Nanobody substitutions against a putative HAD hydrolase

The starting design is a 118-residue nanobody modelled against a putative hydrolase of the HAD superfamily from Nocardiaceae. Every structure and outcome here comes from computation, not from measurement.

Target sequence: MLGRADDSPRVLIVDYGGVLTNPIAETIGHFANHLEIEPAELLAALAAAGSAGETIMAPLERAEISEAEFLDRMSRSLTGVAGRAIDLRDFRTVWFSGRFANHMMLDRLAELRGEGRTLALLTNNVREWEPYWRAQVPADTLFDVVVNSADEGVRKPDEAIYHIAIDRLGVAPRHCLFVDDDLTNCQSARAVGMRVHHFVDTPGAVTAIDEWFGRTTTGALPVVAGNPGAGESS

Starting nanobody: EVQLVESGGGLVQPGRSLTLSCAASGFTVSDYNTGWYRQAPGKQRELVAAIDDSGPLYADSVKGRFTISRDNAKNSIYLQMNSLRPEDTALYYCAAITLDNGRFTTYWGQGTQVTVSS

Predicted starting complex, target first:
């Protein structure tokens, strides 16, 4: 008799930020430049605006505070750091003008989707920003399951959100490869029993994903023997 | 296994001085932006001072009175607080932050209380 997920095929769970997009360091630099402050001042303001052992992003990503409250706290923090009033009325426009899709990863996921693989997105993200990140990533066509911390009221690395993803996929953790650029999120995924790849760069992640699915080199066909020089330009 | 342990807080009179210390373990302080943050009751947490390889950064409210320093050999950071005022009363946190692989990572101590009262 078939058990629950014991016979389930292998699945892939990926992070959004820094995996399917450019690194947040680039966005921080872009936004700091817009505000005419140093990136270090922006990071200090982000750290200051939170409470307890968290930055302000954590309660925002759990939907415990609104974007309006986030912007109010950030404006006060930035004013204290910069020594001048800083207005964040154009926040979304400027922030998202510095966010770019990781097309190599997206193309690879589309190929895996076309092969019938089961894919899930597990993201710490903000309720009010959902139209913006969905415009960059065609999540409804790429993923069978999308888990957003803002919808669930919990975030990575809390074990609860990993179990939500596994339960919705209907698989045991040992059948999941989890890909995330945050080492703490990866450690928690491993603790719940998933296979893990800590994302450092796209080629390395693609290699790990290919090995997980028993594939050869990703996205690229093997170099054709009759024309070896033409296939290696990029 | 990152730890930040603050010490040196206490009750002091206005106009006096106090030195806060923060011993770090599990990471190298020179690899991070490290600093002091404070939170008074009913107020938002705020930067006091931070330091990295580019030098110190101070909140306007403490410039000229407070000095941040670090000792890389002892893996520690310090906050010298001179000319203390009642509005400096707060819980002071040592913190380390970095933007690694485009990921914002923060570590926090438990905090040490500074009370400035006549």

Numbering runs sequentially along each chain, without an antibody scheme. The nanobody lies across the target helix spanning A40 to A48, using its framework and its binding loops, the CDRs. Framework residues Y37, L47 and W108 rest on that helix's alanines, while CDR3 meets the same helix and reaches out to target I28, T55 and D182. Each round changes the current lead, the best design so far, and is judged against it.

Problem 1. Binder L99, in CDR3, sits against target A25, I28 and L43. Where does L99->V stand relative to the current lead in predicted binding?

Solution. Far behind, and the variant cannot be placed reliably on the target. Valine is shorter and branches next to the backbone, so it probably fails to reach this nonpolar patch.

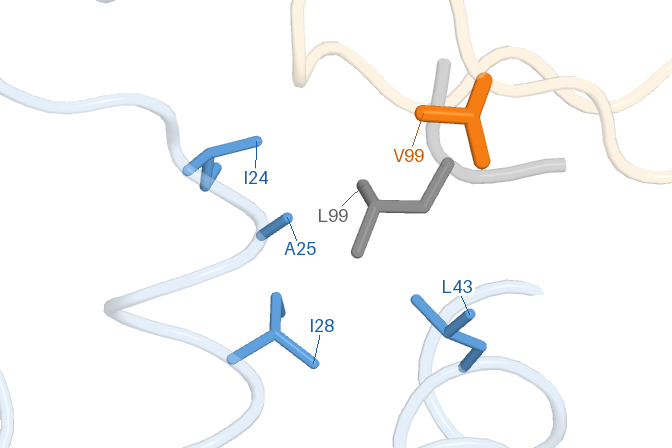
L99->V laid onto the lead's pose near target I24, A25, I28 and L43, with the old side chain gray, the new one orange and target residues blue. Dashes in these pictures mark polar contacts in a single prediction; the text follows the consensus of the predictions, so the two can differ.

Problem 2. Which direction does predicted affinity move with L99->R, at the same contact with target A25, I28 and L43?

Solution. Sharply downward, with no dependable pose. Arginine has ample reach, but it would bring a charge among side chains that cannot compensate for the water it sheds.

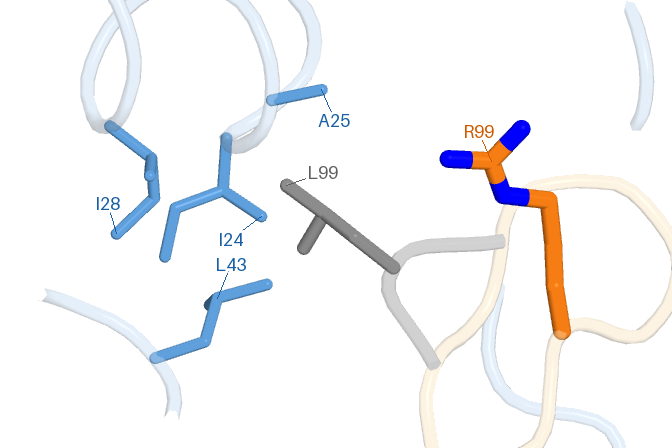
L99->R laid onto the lead's pose, with target I24, A25, I28 and L43.

Problem 3. Is it true that L99->Y, replacing the leucine beside target A25, I28 and L43, would leave modelled binding unaffected?

Solution. No, binding is predicted to drop steeply, and the placement becomes uncertain. A rigid ring with a polar tip may be too bulky for the space that leucine fills.

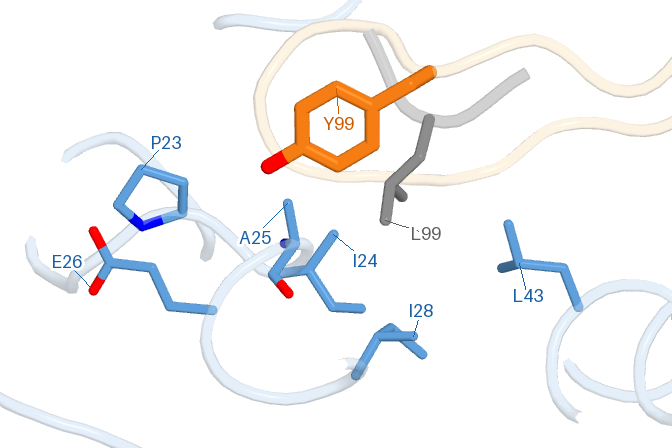
L99->Y overlaid on the lead's pose, among target residues including A25, E26, I28 and L43.

Problem 4. How does computed binding shift, if at all, when L99->D changes the side chain facing target A25, I28 and L43?

Solution. It shifts far downward, and no trustworthy complex emerges. Aspartate branches much as leucine does, but is charged. Together, these replacements suggest that the site needs both leucine's shape and its nonpolar character, and L99 stays.

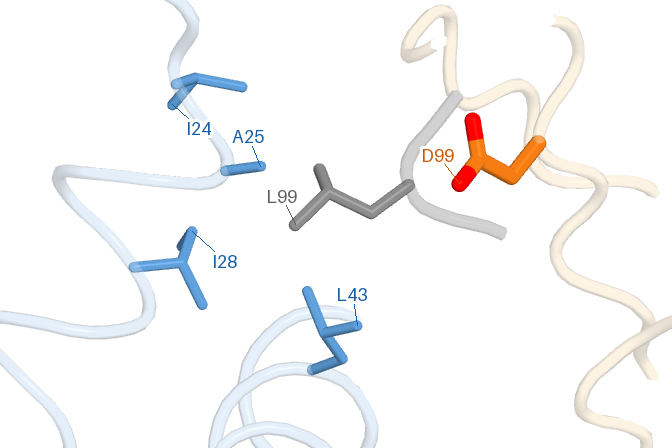
L99->D overlaid on the lead's pose, beside target I24, A25, I28 and L43.

Problem 5. Binder F104, in CDR3, lies against target L43, L46, A47 and T55. Is F104->H predicted to be a gain-of-affinity substitution?

Solution. No, it greatly reduces predicted affinity and leaves the pose in doubt. Histidine keeps a flat ring, but a smaller, more polar one probably suits this largely hydrophobic surface poorly.

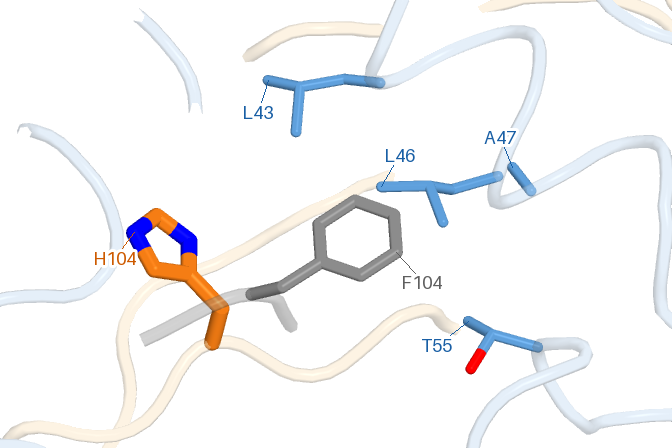
F104->H laid onto the lead's pose, with target L43, L46, A47 and T55.

Problem 6. Binder D52, in CDR2, only grazes target A40. Does D52->G undermine what the current lead does well in the model?

Solution. Yes, it severely undermines predicted binding. The nanobody sits differently, and G52 makes no consistent contact with the target. The faint original contact does not explain so large a loss; perhaps glycine loosens a loop that aspartate helps to shape.

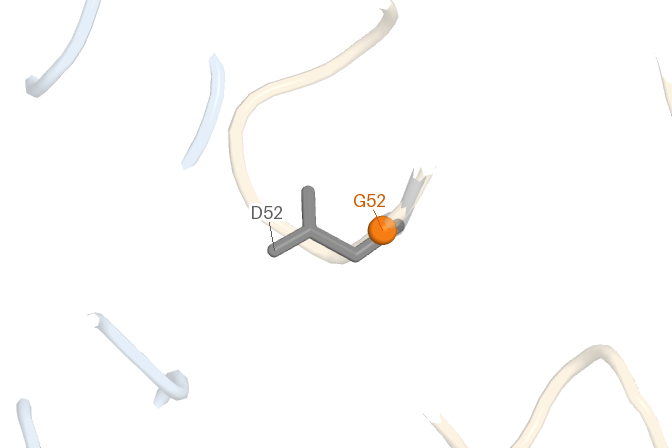
D52->G, with the earlier binder laid onto the new pose and no target residue near enough to draw.

Problem 7. F104->W changes the binder ring that meets target L43, L46, A47 and T55. Where does its predicted binding stand against the current lead?

Solution. Far behind, with no reliable placement. Tryptophan may simply be too large. Since smaller histidine also fares badly, both size and polarity seem to matter, and F104 remains.

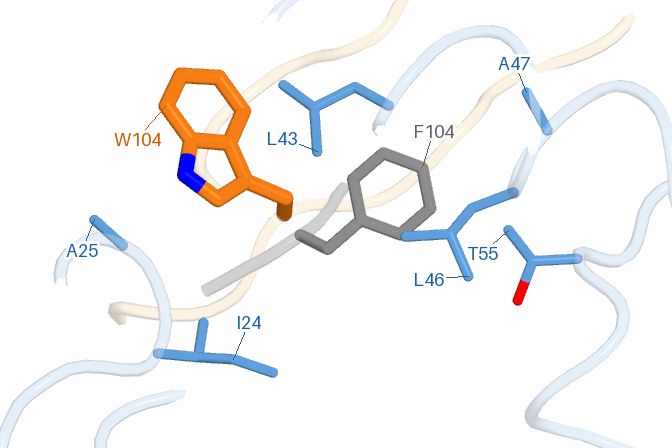
F104->W overlaid on the lead's pose, near target I24, A25, L43, L46, A47 and T55.

Problem 8. Binder L57, in CDR2, touches target E41 and V81. Which direction does modelled affinity move with L57->N?

Solution. Steeply downward, so the starting design is still the current lead. The variant's pose is uncertain. Asparagine is close to leucine in size, but its amide is probably a poor partner for valine and the carbon stem of glutamate.

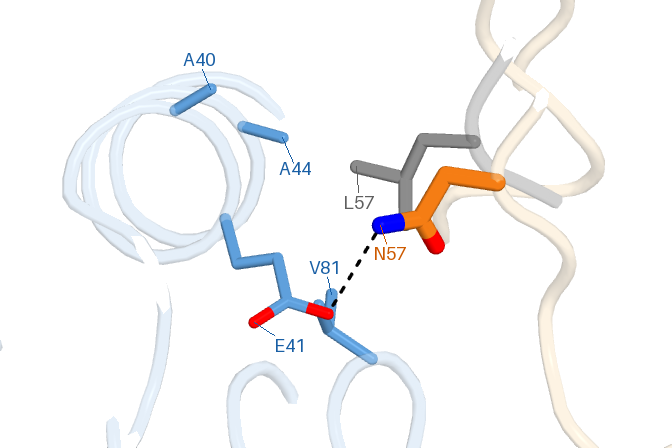
L57->N with target A40, E41, A44 and V81.

Problem 9. Binder N33, in CDR1, just brushes target A40. Is it true that N33->L would leave predicted binding unaffected?

Solution. No, predicted binding rises, and this variant becomes the current lead. L33 settles against target A40, plausibly because leucine suits an alanine methyl group better than an amide does. Binder Y37 gains a hydrogen bond to the backbone of target A44. Binder R45 trades its bonds to the backbone of target A52 and E54 for one to G50, and leaves S51.

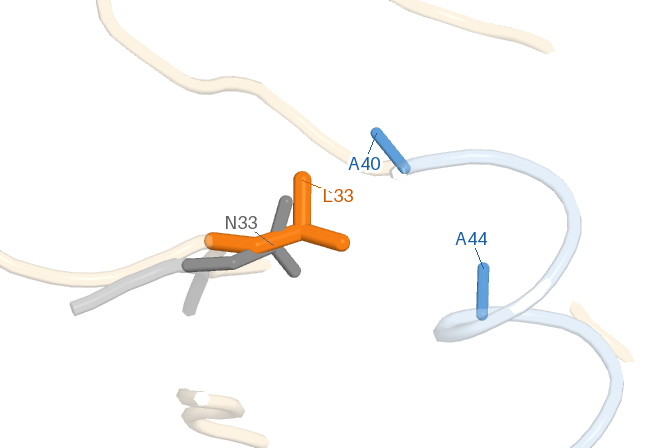
N33->L beside target A40 and A44.

Problem 10. Binder L33 now rests on target A40. How does expected binding shift, if at all, with L33->V?

Solution. The prediction shifts far downward, so L33 is kept. No convincing pose is found. Nonpolar character alone appears insufficient: unlike leucine and asparagine, valine branches right beside the backbone, which may limit its reach or disturb the loop.

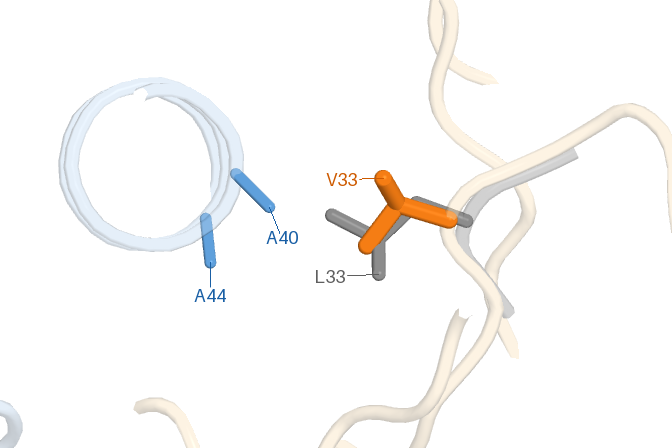
L33->V beside target A40 and A44.

Problem 11. In the current lead, binder T106 of CDR3 makes only glancing contact with target A47. Is T106->L a gain-of-affinity substitution in the model?

Solution. No, predicted affinity is about unchanged, and the substitution is not carried forward. L106 spreads over target A47, G53, E54 and T55, while binder L33 and I97 gain contact with target L43. However, binder Y37 loses its hydrogen bond to target A44, and binder Q44 loses packing against target R73 and a hydrogen bond to S77. The gains and losses may cancel.

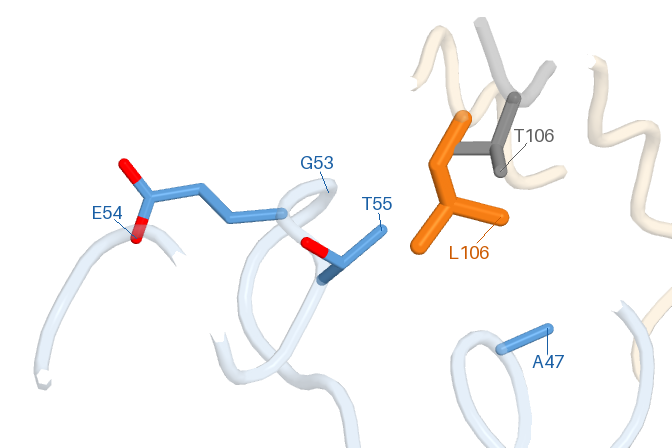
T106->L with target A47, G53, E54 and T55.

Problem 12. Binder N101, in CDR3, scarcely reaches target D181. Does N101->P undermine the current lead's predicted binding?

Solution. No, it is predicted to build on it, and the variant becomes the current lead. P101 only skims target D181 and D182, but nearby binder R103 gains a hydrogen bond to target N185. Proline restricts the backbone, so it may help by holding the loop in a useful shape.

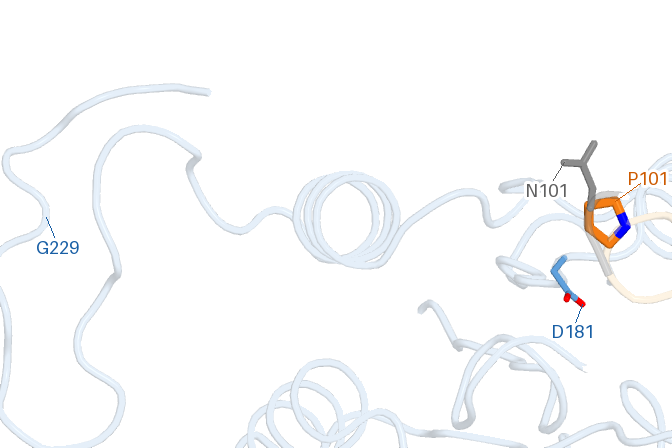
N101->P near target D181 and G229.

Problem 13. Binder R103, in CDR3, forms a salt bridge with target D182, touches T184 and hydrogen bonds to N185. Where does R103->Q stand relative to the current lead in computed binding?

Solution. Behind it, so R103 stays. Q103 still touches target D182, but the salt bridge and the contacts with T184 and N185 are gone. Glutamine is neutral and shorter, which likely accounts for the loss.

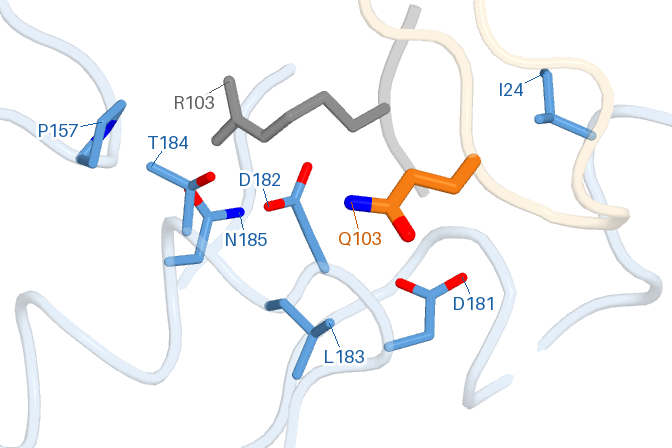
R103->Q among target residues including D181, D182, T184 and N185.

Problem 14. With P101 in place, L33->N returns the binder position lying against target A40 to its starting residue. Which direction does predicted affinity move?

Solution. Downward, and L33 is retained. N33 hardly meets target A40, and the hydrogen bonds from binder Y37 to target A44 and from binder R103 to target N185 disappear. Leucine beats asparagine with or without P101, possibly by influencing how the whole nanobody sits.

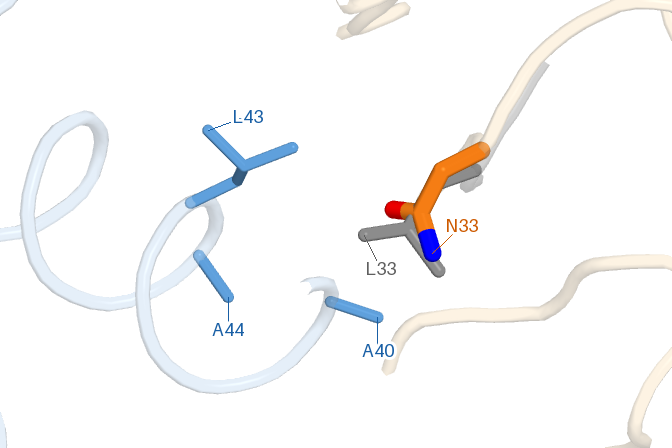
L33->N with target A40, L43 and A44.

Problem 15. In the current lead, which carries L33 and P101, binder T106 rests against target A47. Is it true that T106->L would leave modelled binding unaffected?

Solution. No, predicted binding rises, and the substitution is kept. L106 covers target A47, E54 and T55, probably benefiting from its larger nonpolar surface. Binder L33 adds target L43 and A44, and binder I97 adds L43, although binder Y37 loses its hydrogen bond to A44 and binder F104 leaves A47. Only P101 distinguishes this variant from that of round 11, suggesting that loop shape determines whether the extra packing pays.

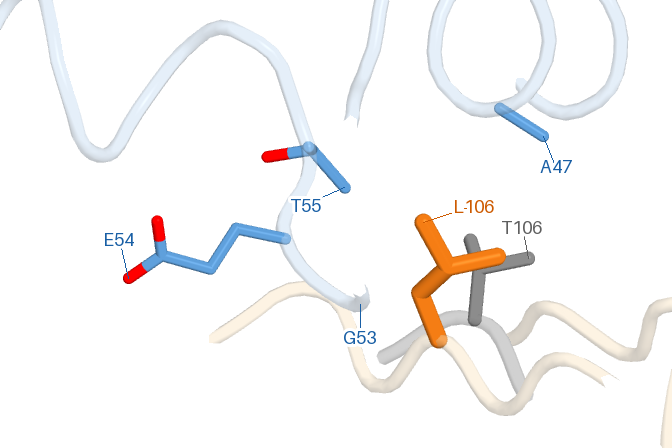
T106->L beside target A47, G53, E54 and T55.

The best design overall is N33->L + N101->P + T106->L. It is predicted to bind far better than the start, and its interface is modelled with confidence.

Final nanobody: EVQLVESGGGLVQPGRSLTLSCAASGFTVSDYLTGWYRQAPGKQRELVAAIDDSGPLYADSVKGRFTISRDNAKNSIYLQMNSLRPEDTALYYCAAITLDPGRFTLYWGQGTQVTVSS

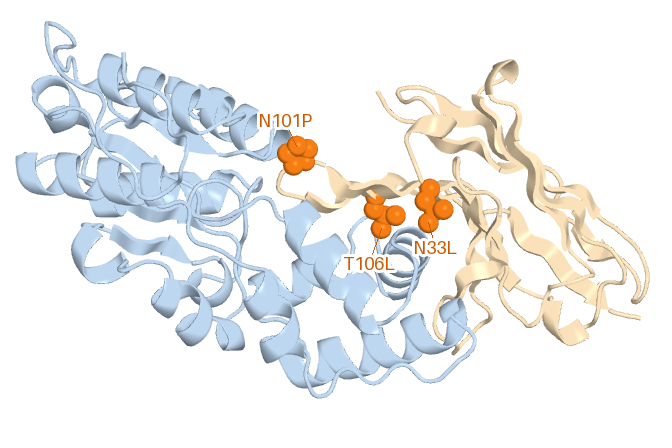
The final complex, with the target pale blue, the binder pale orange and the side chains of N33->L + N101->P + T106->L as orange spheres.

The predictions favor closely fitted nonpolar side chains around the target helix from A40 to A48. In the final model, binder L33, Y37, L47, L57, I97 and W108 line it, though of these only positions 33 and 57 are varied here. Binder L99 covers target I24, A25 and I28, while binder F104 fits among target I28, L43, L46, T55 and M57. Leucine is preferred at binder positions 33, 57 and 99, and phenylalanine at 104.

They also favor proline at binder position 101, leucine at 106 once that proline is present, and a long, positive side chain at 103 to pair with target D182. They argue against polar or charged groups at the hydrophobic contacts, valine at 33 or 99, bulkier aromatic replacements at 99 or 104, and glycine at 52, even though the aspartate there has so little contact with the target.